Student: An arginine on one strand of this target meets both antibody chains at once. The target is a HicA family toxin from a bacterial type II toxin-antitoxin system: MNPRKETIRLLEAHGFLLARHGGNHDIYFHPETRLTIPVKRHDFDEDDMRYILKEAKIDKNQMGKRKGKK

The starting Fv, numbered sequentially along each chain, is: VH: QVKLVESGGGVVQPGRSLRLSCEASGFTFSDYYDHWVRQAPGKGLEWVAVINVDLGLIYYADSVKGRFTISRDNSKNTVFMQMDSLRAEDTAVYYCHRLVDDGDVTRIYWGQGTLVTVSS VL: DIQMTQSPSTLSASVGDRVTITCRASQFIFDDLAWYQQKPGKAPKLLIYKIDELASGVPSRFSGSGSETHFTLTISSLQPDDVATYYCQEYLSLLITFGQGTKVEIK

Modelled complex:
Amino acid sequence: MNPRKETIRLLEAHGFLLARHGGNHDIYFHPETRLTIPVKRHDFDEDDMRYILKEAKIDKNQMGKRKGKK
Amino acid sequence: QVKLVESGGGVVQPGRSLRLSCEASGFTFSDYYDHWVRQAPGKGLEWVAVINVDLGLIYYADSVKGRFTISRDNSKNTVFMQMDSLRAEDTAVYYCHRLVDDGDVTRIYWGQGTLVTVSS
Amino acid sequence: DIQMTQSPSTLSASVGDRVTITCRASQFIFDDLAWYQQKPGKAPKLLIYKIDELASGVPSRFSGSGSETHFTLTISSLQPDDVATYYCQEYLSLLITFGQGTKVEIK
């Protein structure tokens, strides 16, 4: 599994959208909560994934284990 | 050559309305953020509003929420701000500000500003 | 939302002096930081973006540095033309935030 791809998938599944590209990072933004989550493009590992999901307030018990979203 | 030009400022009484325009020219970018930023006399820079049309994102500073409306005319590459129920504390120079950042190119632009004076 | 705090509020120095202005962010902003110069009656002029990238036409005596939450603008040899107010800006968030400004004067 690619941790970066899975992190982005979970962000998008939880209402975040890609709002902007930065130099070394992409900016994901939640329109309702106004949370801003920078996601680096390189050297992304499982620790980065855990940190980002915590910052985004995404519970790991909800990560991809349920049915897809409508 | 990229250029932002504001217009529509003036002197008005409290409770009245003004509509500001920011005309952009020389741009070839499609994904960018337009802001209004204001500066009261002798004060610093204060963010007021943002719009990104492609993503449908619009936000306001708490001080203007419910009174100001940012919008954009895609056909004229023009950003507007309708300012209703104006107050003395809205007196400022209003700048339009455009951010383009696509990962390879970062560009930040300012207009020259338009003065709004709200006075009895 | 992100808060940007500049220091000092006012700085007085002699021509030729090295001048340092600092800016602190309330959270990590990566490299999404800009510096502006503003003279009375004028729009802000972009000096630096991405912490240390000099904007086109800006004299090389201006430089930026910093990381994480602590950033500096340096003028290596202050000139009379540098009398102005300087602002930092973060652009990590969509709700961009400015420092309160630093007025630079010549004694």

How does it sit?

Tutor: Every structure and outcome here comes from computation, with nothing measured. That arginine, the target's Arg20, forms salt bridges with heavy-chain Asp101 and light-chain Asp32, and hydrogen bonds with the backbone of light-chain Tyr91 and Leu92. Nearby, the target offers Ala19, Ile27, Phe29, Pro31 and Pro38 for packing, along with another positive charge, Arg34.

Student: The first round is heavy-chain Leu55→Ile/Asp101→Ala. Leu55 rests against the target's Ala19, and Asp101 pairs with Arg20. What happens?

Tutor: The pair ranks worse, so the starting design remains the current lead. Ile55 still reaches Ala19, while Ala101 touches Arg20 without a salt bridge. The lost charge pairing is a plausible cause, though either substitution could contribute.

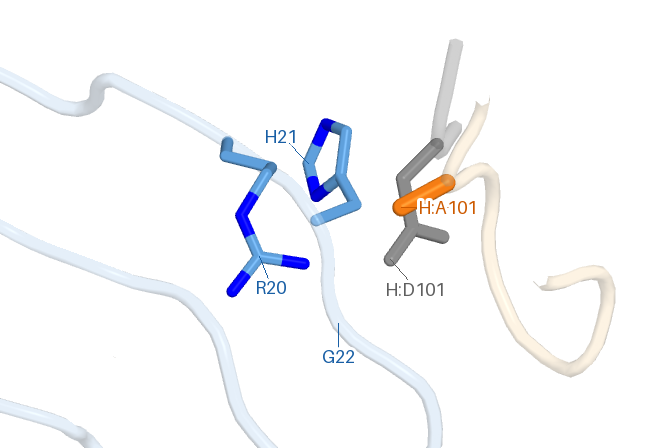
Heavy-chain Asp101→Ala near Arg20, His21 and Gly22, with the old side chain gray, the new one orange and target residues blue. The close-ups each come from a single predicted structure, whose polar contacts are dashed; only those that persist from model to model count as bonds in the text.

Student: What about heavy-chain Leu55→Ser alone, at that Ala19 contact?

Tutor: It is predicted to diminish binding. Serine makes no lasting contact, and heavy-chain Leu57 shifts from the target's Pro31 toward Ala19. A small polar group probably cannot replace leucine's nonpolar cover.

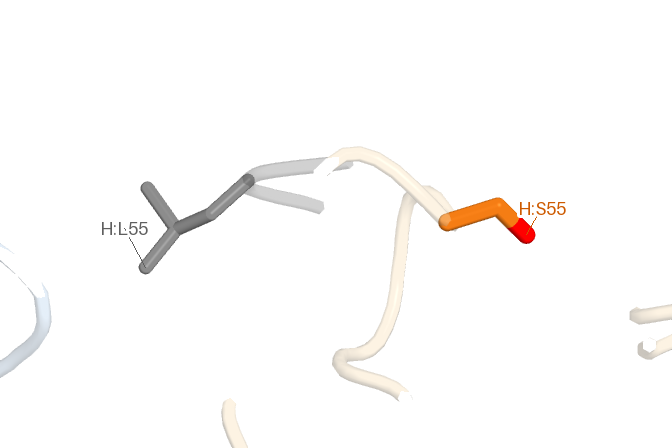
Heavy-chain Leu55→Ser, with the old binder laid onto the new pose and no target residue near enough to draw.

Student: In heavy-chain Leu99→Tyr/Asp102→Gln, the old residues only graze the target's Arg20 and His21, respectively. Does changing them matter?

Tutor: This is predicted to be harmless, but ranks about level and is not kept. Tyr99 lies against Arg20 and hydrogen bonds to it, while Gln102 stays peripheral. The contacts leave unexplained why that brings no gain.

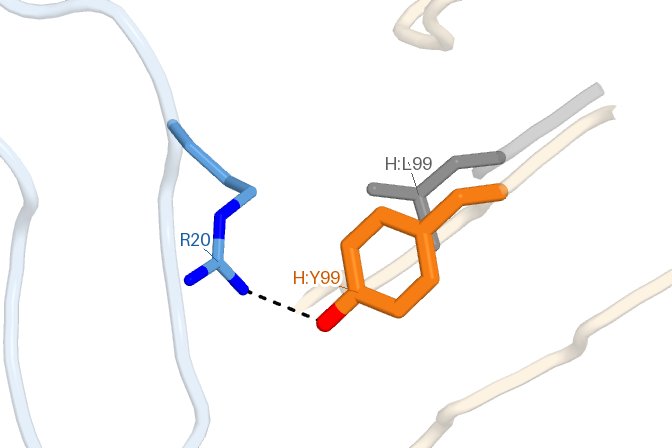
Heavy-chain Leu99→Tyr beside the target's Arg20.

Student: Heavy-chain Tyr59 leans on the target's Phe29 and Arg34 and hydrogen bonds to the Pro31 backbone. How does Tyr59→Arg fare?

Tutor: It ranks far worse. No reliable pose emerges, so its contacts are unknown. A positive charge may be unwelcome beside Arg34, which already has heavy-chain Lys65 close by.

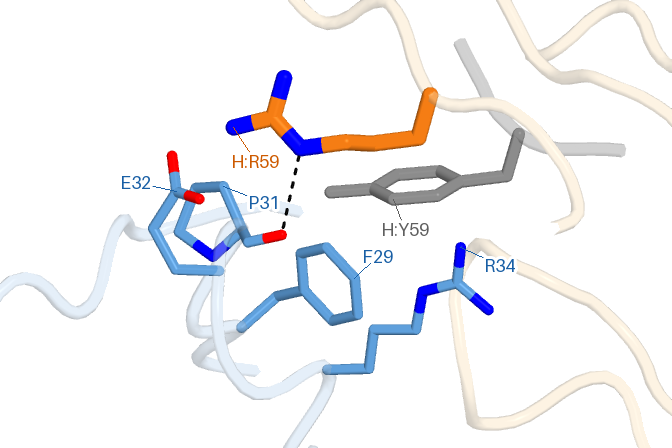
Heavy-chain Tyr59→Arg with the target's Phe29, Pro31, Glu32 and Arg34.

Student: Next is heavy-chain Asp104→Gly/light-chain Phe30→Val. Asp104 has no stable contact, and Phe30 covers the target's His25 and Pro38.

Tutor: Together they are predicted to boost binding, and this becomes the current lead. Val30 keeps both contacts, and light-chain Phe28 joins it at Pro38. Gly104 brushes the target from His21 to Gly23. Smaller residues may let both loops settle closer, but neither substitution can take sole credit.

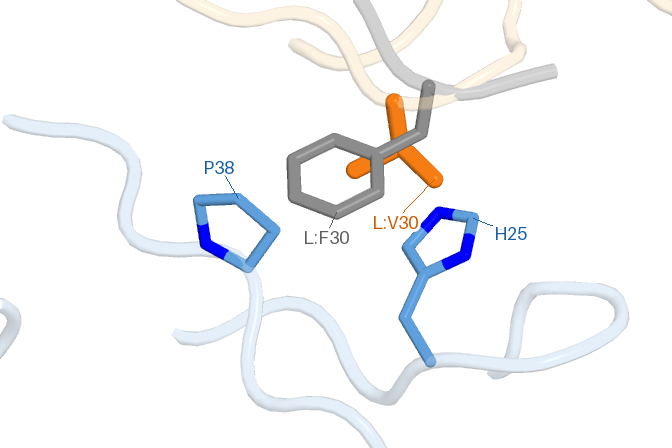
Light-chain Phe30→Val against the target's His25 and Pro38.

Student: And heavy-chain Asp34→Met/Tyr59→Met? Asp34 has no regular target partner, while Tyr59 now lies on Phe29, Pro31 and Arg34, still bonded to the Pro31 backbone.

Tutor: This ranks better, and both substitutions carry forward. Met59 gives up the hydrogen bond but keeps the packing. In the heavy chain, Asp62 and the Tyr60 backbone engage Arg34, and Gly103 forms a backbone hydrogen bond with His21. A flexible, uncharged side chain seems to suit position 59, where arginine did not. Met34 makes no lasting target contact, yet could help through the antibody's own fold.

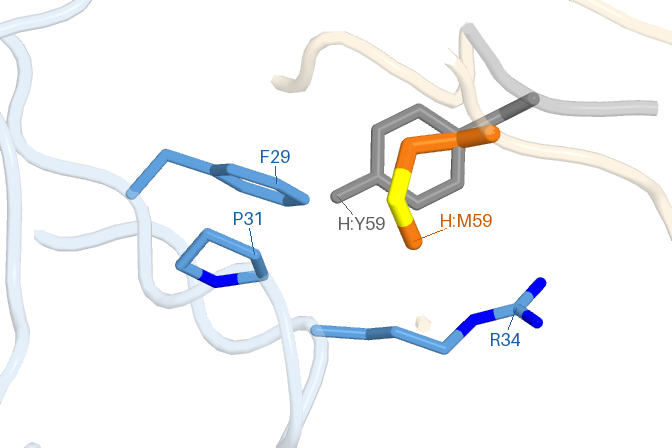
Heavy-chain Tyr59→Met among the target's Phe29, Pro31 and Arg34.

Student: Light-chain Leu94 touches the target's Ala19 and Phe29. What does Leu94→Ile do?

Tutor: It is predicted to be helpful and joins the current lead. Ile94 keeps only Phe29, and the heavy-chain Asp62 salt bridge disappears, but light-chain Ser93 gains a hydrogen bond to the target's Thr36. Branching nearer the backbone may position the loop for that bond.

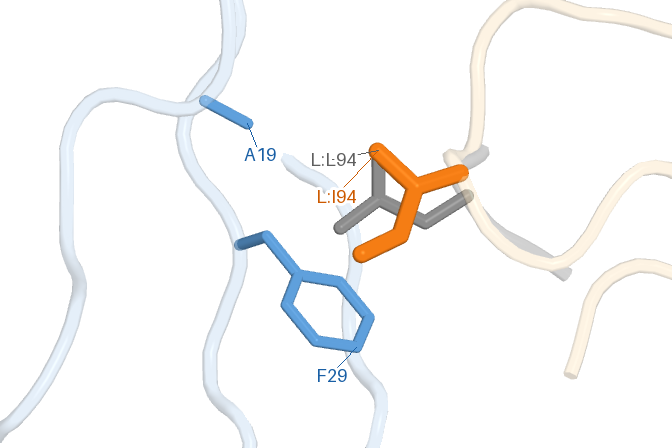
Light-chain Leu94→Ile beside the target's Ala19 and Phe29.

Student: Then comes heavy-chain Asp102→Ile/light-chain Ser93→Ala. Asp102 skims His21, and Ser93 both touches and hydrogen bonds to Thr36.

Tutor: The combination is predicted to be harmful. Ile102 remains marginal, and Ala93 touches Thr36 but has no hydroxyl to bond with. That loss is the likelier explanation, although it is not isolated.

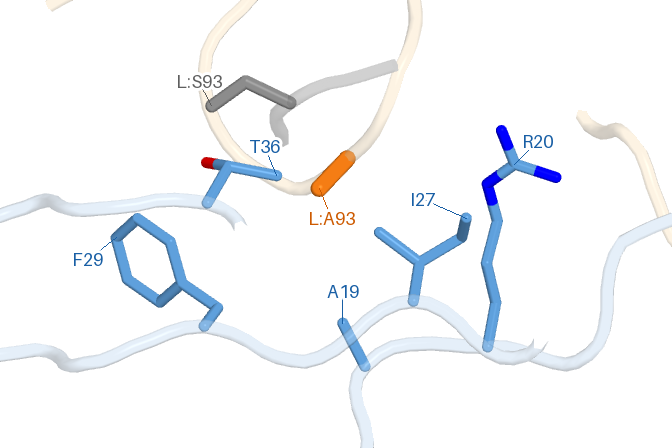
Light-chain Ser93→Ala near the target's Ala19, Arg20, Ile27, Phe29 and Thr36.

Student: How about heavy-chain Tyr33→Trp/light-chain Leu92→Phe? Tyr33 hydrogen bonds to the Ala19 backbone. Leu92 nestles against Ile27, Thr36 and Pro38, with its backbone bonded to Arg20.

Tutor: That design ranks worse. Both new rings preserve those contacts, but heavy-chain Leu55 leaves Ala19, and light-chain Gln27 loses a hydrogen bond to the Thr36 backbone. The added bulk may displace neighbours.

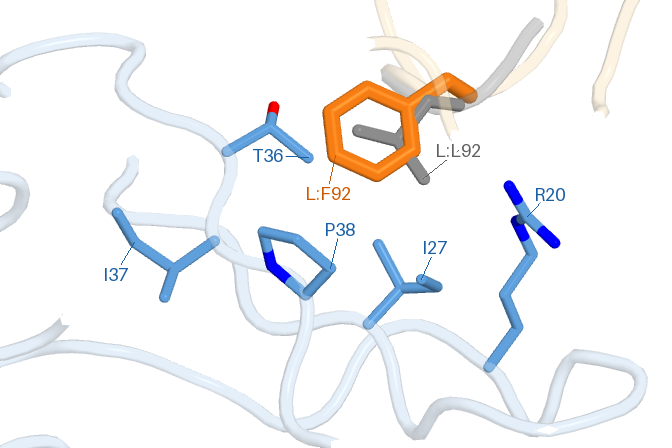
Light-chain Leu92→Phe with the target's Arg20, Ile27, Thr36, Ile37 and Pro38.

Student: And light-chain Leu92→Gln by itself, in that same spot among Ile27, Thr36 and Pro38?

Tutor: It is predicted to diminish binding sharply. Gln92 retains only Pro38 and loses the backbone bond to Arg20, while light-chain Gln27 and Ser93 lose their bonds to Thr36. A polar amide probably sits poorly on this largely nonpolar patch, unsettling the loop.

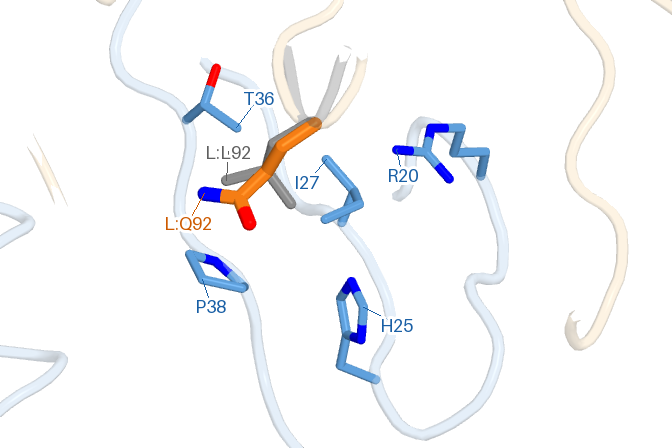
Light-chain Leu92→Gln with the target's Arg20, His25, Ile27, Thr36 and Pro38.

Student: Heavy-chain Tyr33→Phe/light-chain Leu92→Val revisits the Ala19 hydrogen bond and the Ile27 patch. What is the result?

Tutor: A worse ranking than the current lead. Phe33 hardly reaches Ala19, Val92 falls short of Pro38, and light-chain Ser93 loses its Thr36 bond. Valine may be too short, though the two effects cannot be separated.

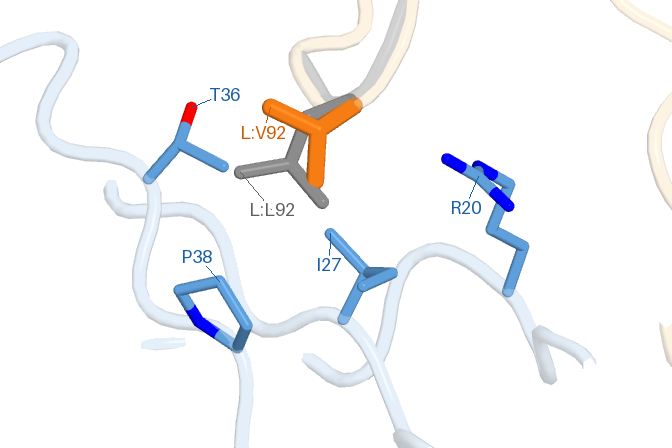
Light-chain Leu92→Val near the target's Arg20, Ile27, Thr36 and Pro38.

Student: Take heavy-chain Gly103→Ser/light-chain Leu92→Ile. Gly103 bonds backbone to backbone with His21, and Leu92 occupies its usual patch.

Tutor: This pair is predicted to be harmful. Both positions keep their contacts, yet light-chain Phe28 leaves Pro38 and Ser93 again loses its Thr36 bond. Leucine's exact shape may matter to its neighbours, though Ser103 could share the blame.

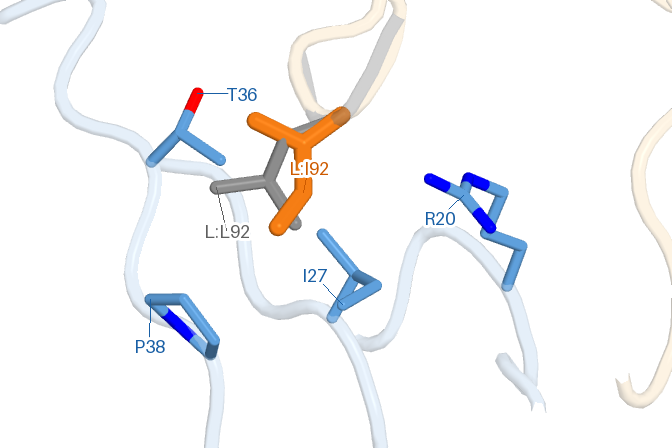
Light-chain Leu92→Ile beside the target's Arg20, Ile27, Thr36 and Pro38.

Student: What does light-chain Ser93→Trp do, in place of the serine bonded to Thr36?

Tutor: It ranks much worse. Trp93 spreads across Ala19, Arg20, Phe29 and Thr36 without the hydrogen bond. Meanwhile heavy-chain Tyr33 and Leu55 lose Ala19, and Leu57 loses Pro31. The large ring appears to gain its contacts by pushing the heavy chain aside.

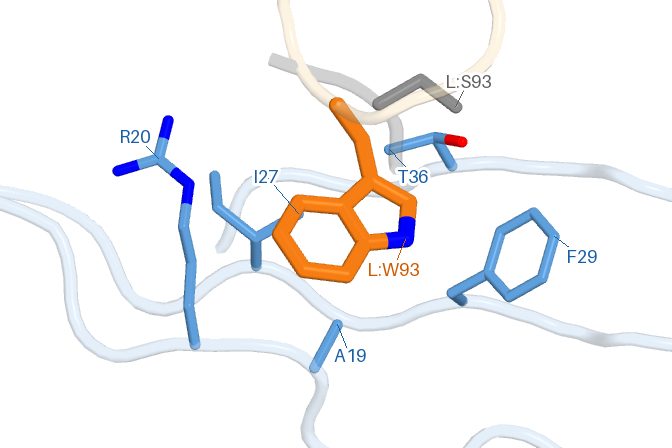
Light-chain Ser93→Trp among the target's Ala19, Arg20, Ile27, Phe29 and Thr36.

Student: And light-chain Ser93→Thr, at the same Thr36 contact?

Tutor: The substitution is predicted to diminish binding. Thr93 touches Thr36 but makes no hydrogen bond, and the other contacts hold. Its extra methyl may misorient the hydroxyl. Alanine and tryptophan lacked this bond too, which suggests that it matters.

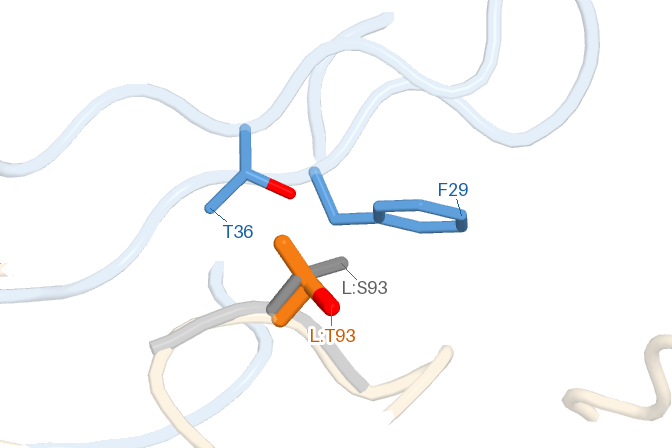
Light-chain Ser93→Thr near the target's Phe29 and Thr36.

Student: Heavy-chain Tyr33→Asp replaces the residue bonded to the Ala19 backbone. How does it compare?

Tutor: It ranks about the same, so the current lead stands. Asp33 makes no persistent contact, while heavy-chain Leu55 picks up the target's Leu17 and Phe29, perhaps compensating. Tyrosine's bond looks dispensable, which points toward light-chain position 92 in the earlier rounds that changed both, without proving it.

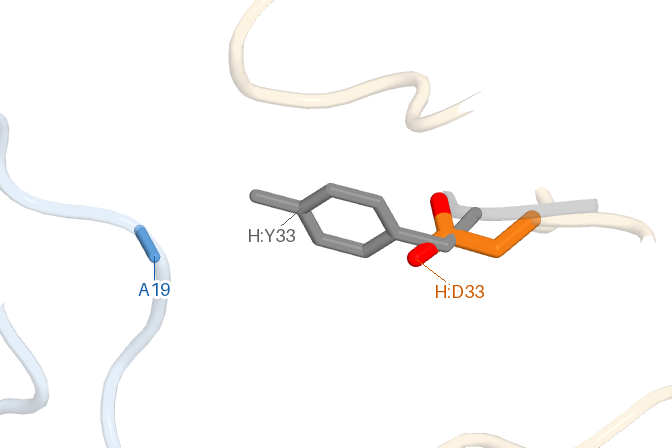
Heavy-chain Tyr33→Asp beside the target's Ala19.

Student: Consider heavy-chain Gly104→Ala/light-chain Tyr91→Asp. Gly104 brushes the target's Gly22 and Gly23, and the Tyr91 backbone bonds to Arg20.

Tutor: This is predicted to be very harmful. There is no trustworthy pose to explain why. Losing the tyrosine ring might undermine the loop that holds Arg20, or alanine might crowd the heavy-chain loop.

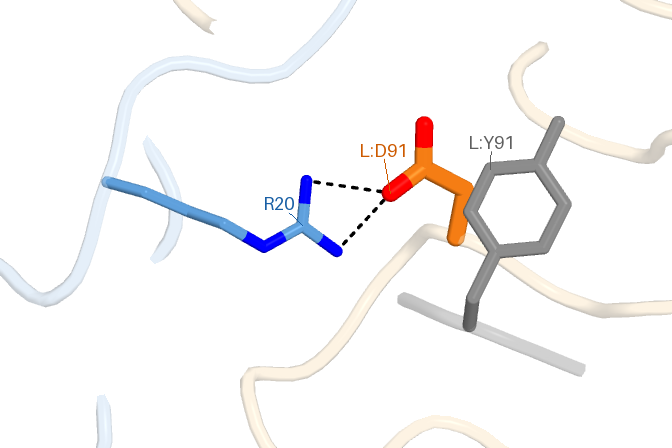
Light-chain Tyr91→Asp near the target's Arg20.

Student: What of light-chain Phe28→Val/Leu92→Phe? Both old residues touch Pro38, and Leu92 also meets Arg20, Ile27 and Thr36.

Tutor: The design ranks worse. Val28 has no lasting hold on the target. Phe92 keeps leucine's contacts, but light-chain Gln27 and Ser93 each lose a contact with Thr36, as in the earlier Phe92 round. That repetition suggests crowding by the ring, though Val28 may add its own cost.

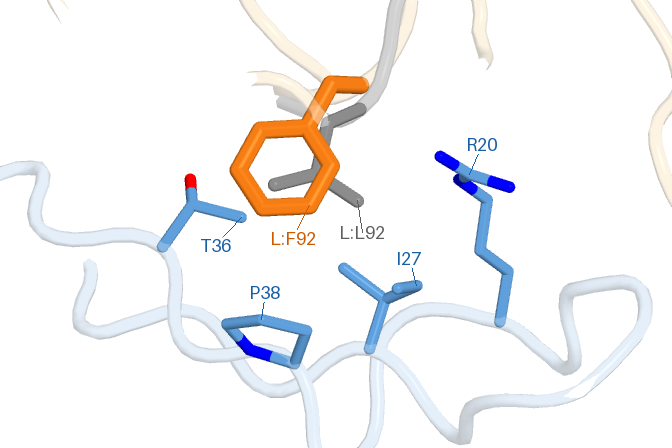
Light-chain Leu92→Phe against the target's Arg20, Ile27, Thr36 and Pro38.

Student: Which design is best overall?

Tutor: The one from the seventh round, with heavy-chain Asp34→Met/Tyr59→Met/Asp104→Gly and light-chain Phe30→Val/Leu94→Ile. It ranks far better than the start, and its interface is predicted with confidence: VH: QVKLVESGGGVVQPGRSLRLSCEASGFTFSDYYMHWVRQAPGKGLEWVAVINVDLGLIMYADSVKGRFTISRDNSKNTVFMQMDSLRAEDTAVYYCHRLVDDGGVTRIYWGQGTLVTVSS VL: DIQMTQSPSTLSASVGDRVTITCRASQFIVDDLAWYQQKPGKAPKLLIYKIDELASGVPSRFSGSGSETHFTLTISSLQPDDVATYYCQEYLSILITFGQGTKVEIK

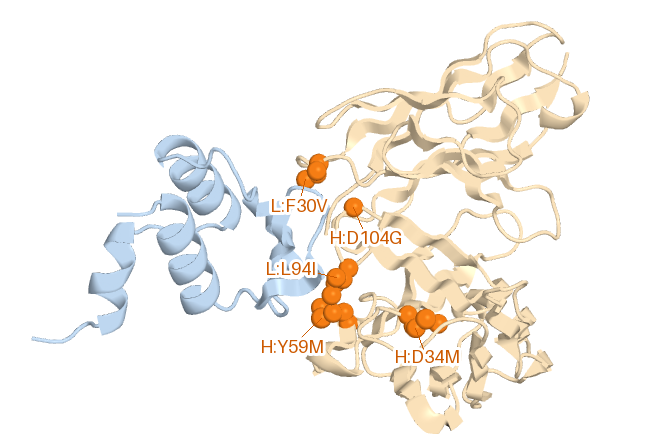
The whole final complex, with the target pale blue, the binder pale orange and side chains that differ from the start as orange spheres.

Student: So what does this target want from a binder?

Tutor: The predictions favor surrounding the target's Arg20 with acidic side chains at heavy-chain 101 and light-chain 32, plus backbone hydrogen bonds from light-chain Tyr91 and Leu92. The clearest preferences lie in that light-chain loop: leucine at 92 against Ile27 and Pro38, a small serine at 93 bonded to Thr36, and isoleucine at 94 on Phe29. In the heavy chain, they favor nonpolar leucine at 55 over Ala19 and an uncharged packing residue, such as methionine, at 59. Heavy-chain Gly104 and light-chain Val30 are supported only as a pair, and heavy-chain 33 tolerates losing its hydrogen bond.

The predictions argue against a positive charge at heavy-chain 59, polar replacements for either of those leucines, and extra bulk at light-chain 93 and probably 92. Added contacts are a poor guide here, since a residue that touches more of the target can cost its neighbours their own hold.